# Tuning a minibinder against a Bacillus Ig-like domain

A lone lysine stands out on this face of an Ig-like domain-containing protein from Bacillus. It is the only positive side chain in a site made mostly of threonines, serines and small nonpolar residues. The binder is a 78-residue helical miniprotein.

Target sequence: MAGNPSELSNELSVTTKPAPVPDPESISVSPSSKTLNVGETQQITATVSPSGADQGVTYTSSNTSIATVTSSGKVTAVAAGSATITVKSKVKTTVKNTVSITVVDPAPSGGE

Starting binder: SFSFMDIFNALVDQYPPGEPDGDDGGDLTDEEADILAYIIRRMKRIARAMGVSRREQSRTYAAGVKRFFRKAKKAREQ

Predicted starting complex, target first:
């Protein structure tokens, strides 16, 4: 070491004790499937395992004309049909799970 | 008189999209999703009163959702 201050600064930046952060391995979803009436909402709960892993997830609907989903996992039922909500880890996108949404539109009085 | 689709579009135009959350990880914000759900539930009541067929309702909601998404996306781009 030739007493280079730049090297000391870099080493000091690195010498803080690292916290072990496990990689995401799986995502548990609740509910795993749900039937909704048109106009209802359903909150999805997603838990990434192991518990120390980053809990950030994204949500995607296979058909937003049937069911939409927010960044927080709130599903809105739009029209009768089926849609799949895919839940992916933000930090490891190969780790994912799905929620099956079935939307029904019971006939209103006088409507057929 | 207004068509069922015209009514849906008028309701959408009365409710501005919610503020972007700064993270585009989802299609809608929670506020936007609540507004959309409210509009759809209100439209179901109107459809019952007007005698609108289930097919017309389904087409209207699907098209209206697409319009709602476009409005929300445009607001985020401004």
């Amino acid at each position: 070491m030739a007493g280079n201050p730049s090297e000391l600064s870099n080493e000091l930046s690195v010498t803080t004790k690292p916290a072990p952060v496990p990689d995401p391995e799986s995502i548990s979803v609740s509910p795993s499937s749900k039937t909704l009436n048109v106009g209802e909402t359903q909150q999805i709960t997603a838990t990434v395992s192991p518990s120390g892993a980053d809990q950030g997830v994204t949500y995607t609907s296979s058909n937003t004309s049937i069911a939409t989903v927010t960044s927080s996992g709130k599903v809105t039922a739009v029209a009768a049909g089926s849609a799949t909500i895919t839940v992916k880890s933000k930090v490891k996108t190969t780790v994912k799970n799905t929620v099956s949404i079935t939307v029904v539109d019971p006939a209103p009085s006088g409507g057929e | 008189s207004f068509s069922f689709m015209d009514i849906f579009n008028a309701l959408v135009d009365q409710y501005p999209p919610g503020e972007p959350d700064g993270d585009d990880g989802g299609d809608l914000t929670d506020e936007e999703a609540d507004i959309l759900a409210y509009i759809i539930r209100r439209m179901k009541r109107i459809a019952r009163a007007m005698g609108v067929s289930r097919r017309e309702q389904s087409r209207t909601y699907a098209a209206g959702v697409k319009r709602f998404f476009r409005k929300a996306k445009k607001a985020r781009e401004q």

Nothing here is measured: both the structures and the effects on binding are computational predictions.

That lysine, target K74, begins in a salt bridge with binder D34. From the same helix, helix 2, D30 hydrogen-bonds to target T70 and S72, while I40, R41 and K44 gather around target V38 and G39. Helix 3 rests Y61 and V65 on target V78 and extends R54 to target D105. Each variant alters the running best and is compared with it.

## 1. L36E

This change ranks far worse. L36, in helix 2, only grazes target T68, yet with glutamate there the complex cannot be modelled reliably. So light a contact hardly explains the drop; leucine may support the binder's fold, or a charge may be poorly tolerated here.

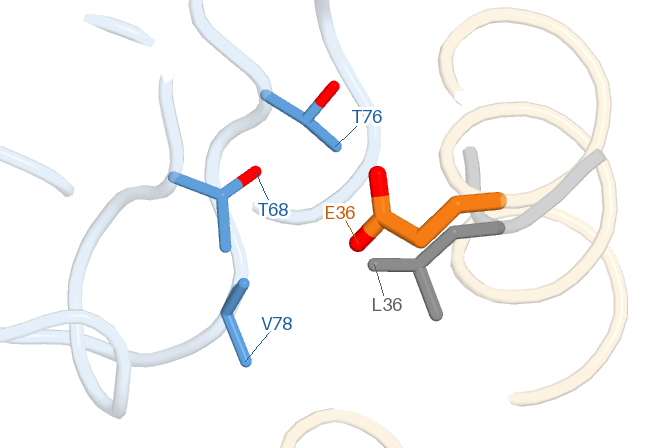
L36E laid onto the earlier pose near target T68, T76 and V78, with the old side chain gray, the new one orange and target residues blue. Here and below, any dashes link polar atoms that lie close in one sampled model; a bond that most other predictions lack is treated as absent in the text.

## 2. D27E/I40V/R41V

The trio underperforms badly in silico, with no dependable pose. Previously, loop residue D27 touched target T64, I40 covered target V38, G39 and V78, and R41 hydrogen-bonded to the G39 backbone. Valines shorten both helix positions and favor helices less, but no single change can be blamed.

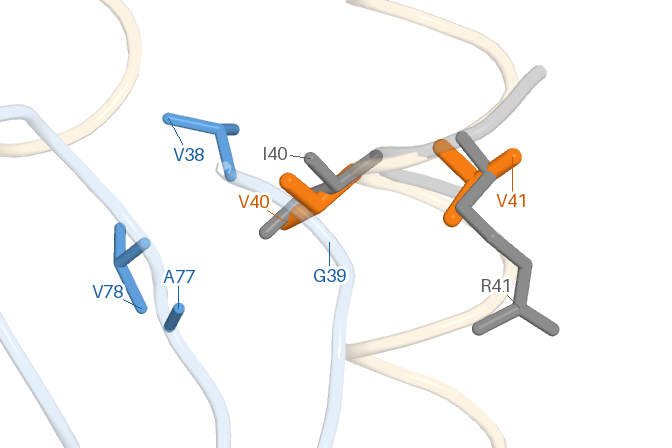
I40V and R41V with target V38, G39, A77 and V78.

## 3. R41Y

Tyrosine ranks worse. Arginine lies against target G39 and bonds to its backbone, whereas the ring finds no lasting contact. Glycine leaves the main chain exposed, and a flexible side chain probably settles against it more easily.

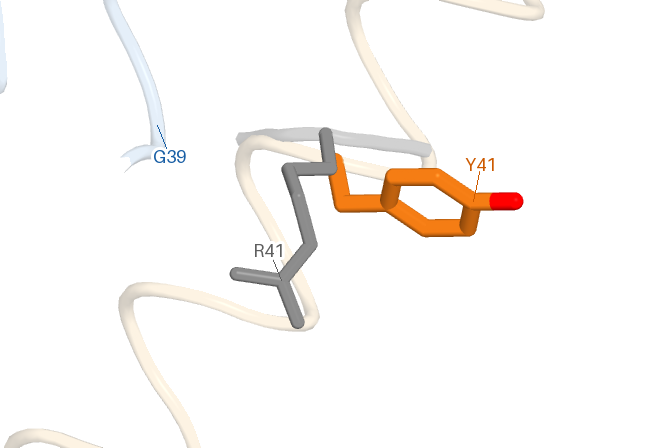
R41Y beside target G39.

## 4. S58N

Asparagine outperforms serine in silico and enters the running best. From helix 3, serine only brushes target A79. The longer amide nestles against target A79 and A80 and hydrogen-bonds to the A80 backbone. Alanine has no polar side chain, so reaching its main chain is the likely benefit.

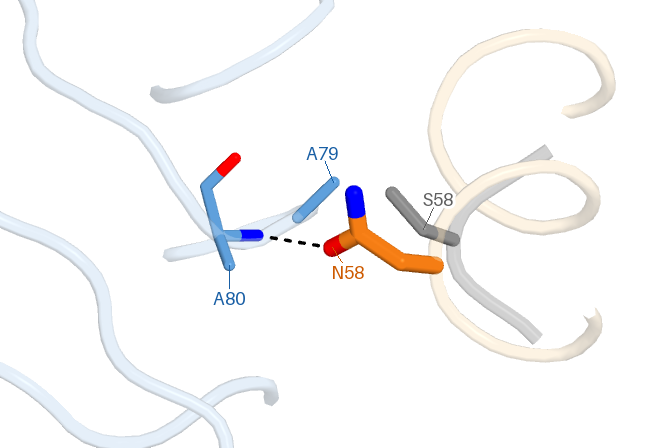
S58N with target A79 and A80.

## 5. A33L/A62R

Together these rank worse. In helix 2, leucine turns faint contacts into firmer ones with target T68 and T70. In helix 3, arginine gives up alanine's close fit and backbone hydrogen bond to target S65. The binder shifts: D30 trades its bonds to target T70 and S72 for S71, and I40 leaves target V38. The added bulk may push the helices out of place.

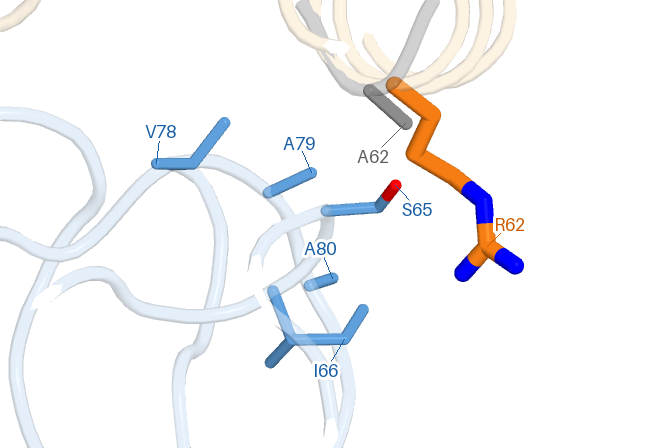
A62R among target S65, I66, V78, A79 and A80.

## 6. G25D/A37D

This variant ranks far worse, and its placement becomes uncertain. Loop residue G25 had no stable target contact, while A37, in helix 2, lightly touched target G39, T41 and T76. An aspartate might be costly to bury there, or the loop might need glycine's flexibility.

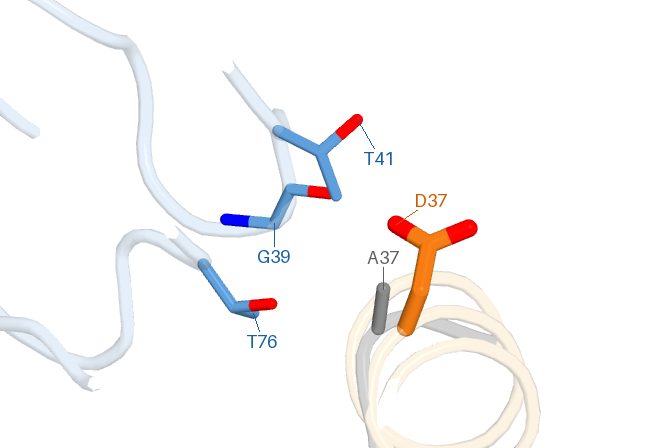
A37D laid onto the earlier pose near target G39, T41 and T76.

## 7. A37G/K44Y

The pair underperforms in silico. Glycine loses alanine's slight contact with target T41 and may loosen helix 2. Tyrosine touches target V38 and P106 but lacks lysine's hydrogen bond to the V38 backbone. Binder R54 gains a salt bridge with target D105, while I40 slips off target G39 and N58 off target A79.

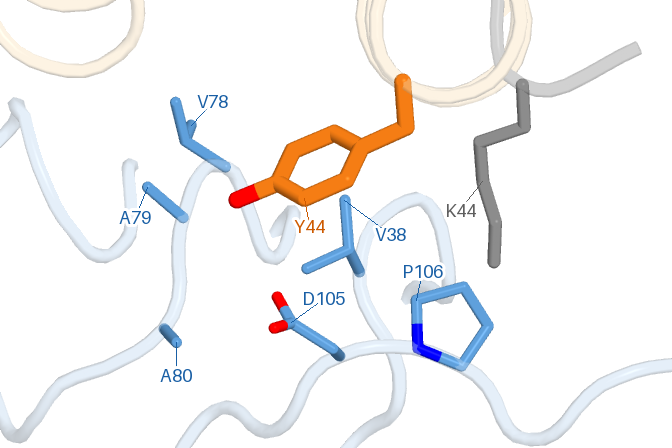
K44Y with target V38, V78, A79, A80, D105 and P106.

## 8. R48A/F69Y

These changes rank worse, although binder R54 gains a hydrogen bond to the backbone of target D105. In this comparison, position 48 of helix 2 has no consistent target contact before or after. In helix 3, phenylalanine spans target T64 and T68, but tyrosine keeps only T68. Its hydroxyl may fit poorly, though R48A could contribute too.

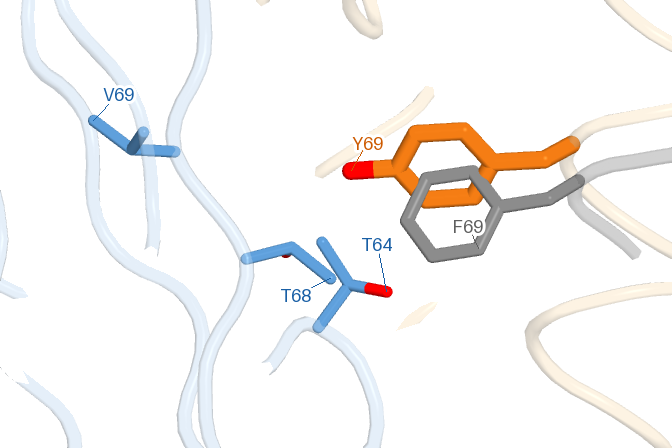
F69Y near target T64, T68 and V69.

## 9. K44R/V65A/F69I

This combination ranks better and becomes the running best. Arginine stays against target V38, exchanging lysine's backbone hydrogen bond for a salt bridge with target D105. Alanine keeps target V78 but releases S65, and isoleucine only skims target T64 and T68. The charge pair is a plausible gain, but smaller side chains may also seat helix 3 better.

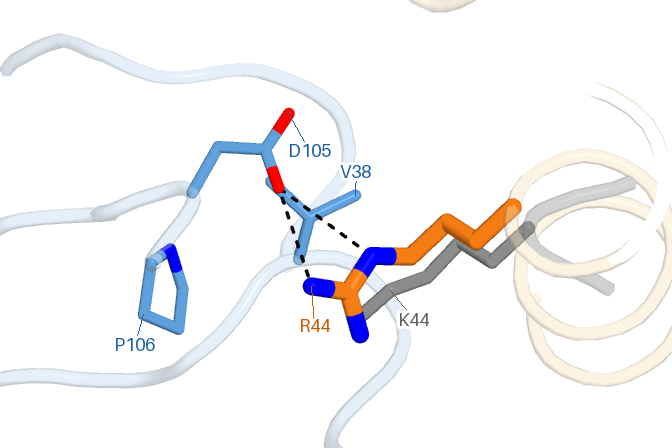
K44R with target V38, D105 and P106.

## 10. R41E/R44K

The result ranks about the same, so neither change is kept. Glutamate still lies against target G39, without the hydrogen bond, suggesting that this bond is dispensable. Lysine swaps the salt bridge with target D105 for the V38 backbone bond. Binder N58 now bonds to D105, Q57 meets target P106, and R54 replaces R48 on target P108, which may offset the losses.

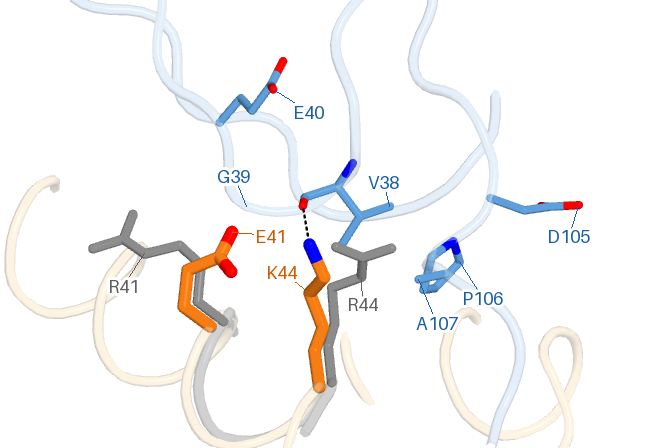
R44K and R41E with target V38, G39, E40, D105, P106 and A107.

## 11. T29S

Serine ranks level with threonine and is not adopted. Either residue, in the loop before helix 2, only brushes target T70, so the missing methyl group seems to matter little.

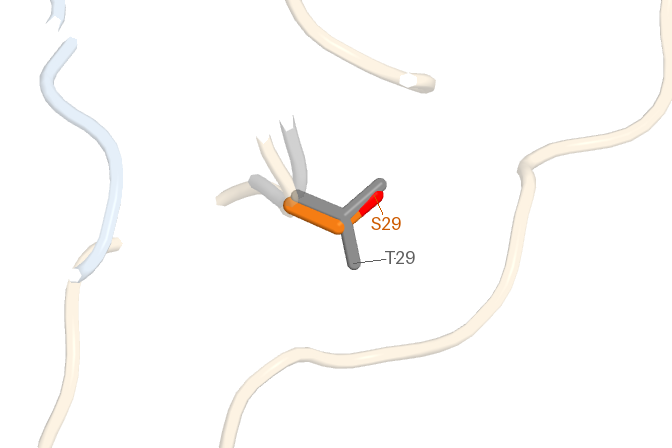
T29S, with no target residue close enough to be drawn.

## 12. D30S/Q57H

In silico, this variant underperforms by a wide margin. Aspartate accepts hydrogen bonds from target T70 and S72; the shorter, neutral serine loses both and merely grazes target T70 and K74. Position 57, in helix 3, hardly touches target D105 either way. The contacts implicate D30S, though it is not tested alone.

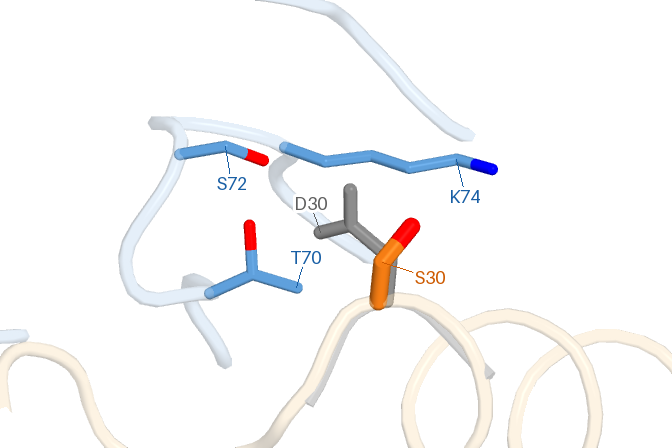
D30S with target T70, S72 and K74.

## 13. R44Y

On its own, this change ranks worse. Tyrosine rests on target P106, giving up V38 and the salt bridge with D105. Binder R54 picks up a bridge to D105, apparently without making up the loss. Both variants with tyrosine here underperform, suggesting that a flexible, positive side chain suits this spot.

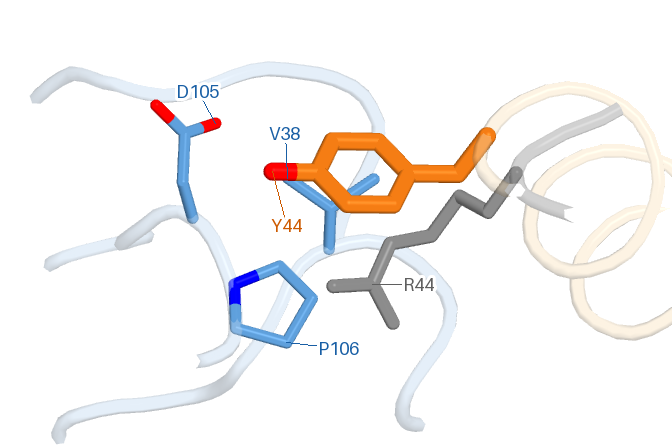
R44Y with target V38, D105 and P106.

## 14. I40A/A65K

These two rank far worse, leaving no trustworthy model of the complex. Binder I40 covered target V38, G39 and V78, and binder A65 also sat against V78. Alanine removes much of that nonpolar cover, while lysine brings bulk and charge beside it. Either could disrupt the patch.

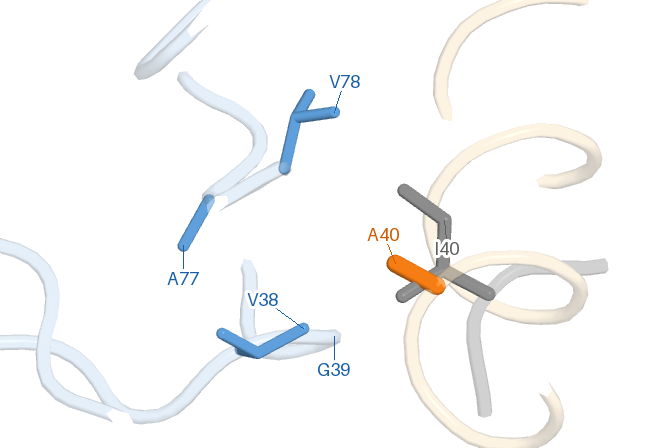
I40A with target V38, G39, A77 and V78.

## 15. R54Q/I69V

This pair of helix 3 changes underperforms in silico. Glutamine preserves the hydrogen bond to the backbone of target D105 and adds contact with A107, but has no charge to complement the aspartate. Valine loses isoleucine's faint contact with target T64, and binder R48 leaves target P108. The contacts do not single out a cause.

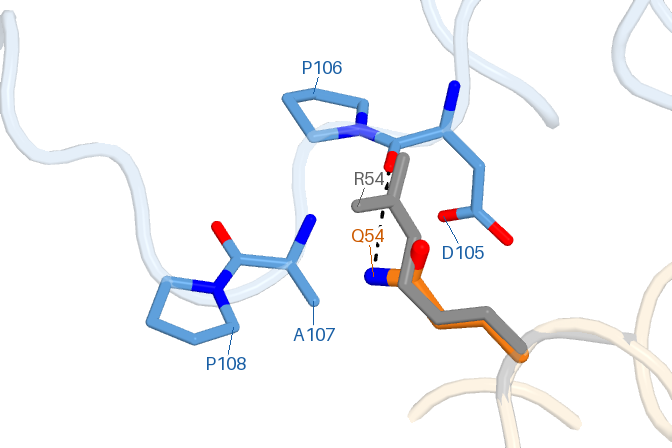
R54Q with target D105, P106, A107 and P108.

## 16. E19A/G26A

These loop changes rank better and join the running best. Position 19 makes no persistent target contact as either residue. At position 26, glycine's glancing contacts give way to alanine's close fit against target T70 and S71. The methyl group may fill a gap and steady the loop, though removing the charge of E19 could also help.

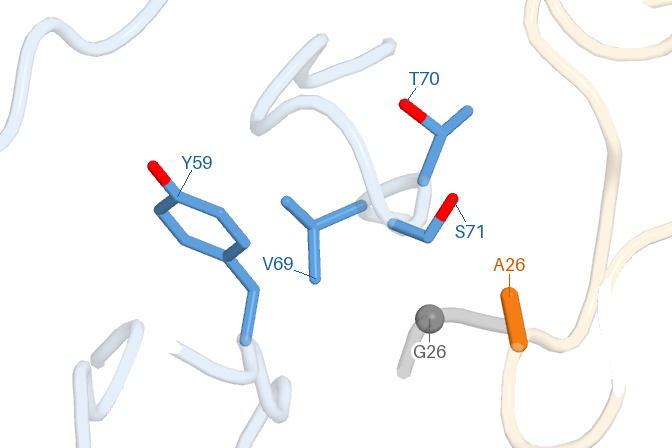
G26A with target Y59, V69, T70 and S71.

## The resulting design

The overall best carries E19A/G26A/K44R/S58N/V65A/F69I. It ranks far better than the start, with a confidently predicted interface in which binder D23 also hydrogen-bonds to target S71.

Final binder: SFSFMDIFNALVDQYPPGAPDGDDGADLTDEEADILAYIIRRMRRIARAMGVSRREQNRTYAAGAKRFIRKAKKAREQ

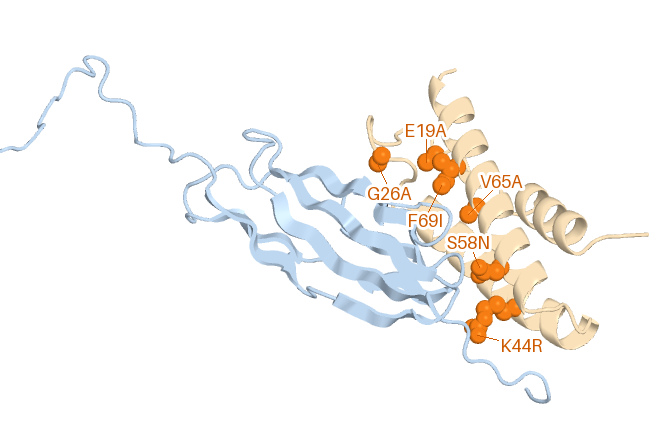
The whole final complex, with the target pale blue, the binder pale orange and side chains that differ from the start as orange spheres.

## What this target wants

The predictions favor nonpolar cover over target V38 and V78, supplied by binder I40, Y61 and a small residue at 65. Beside it, position 41 seems to need a flexible side chain that reaches target G39.

Polar contacts surround this patch. The favored binder has D30 for target T70 and S72, D34 for target K74, and positive residues at 44 and 54 near target D105. Asparagine at 58, reaching the backbone of target A80, is the one improvement isolated to a single change. Alanine at 26 fits against target T70 and S71. D34 and Y61 are never varied, so their roles rest on modelled contacts alone.

The predictions disfavor glutamate at binder position 36 and tyrosine at 41 or 44. Combined changes also caution against shrinking I40 or D30, adding bulk at 33 and 62, and placing charge at 37 or 65.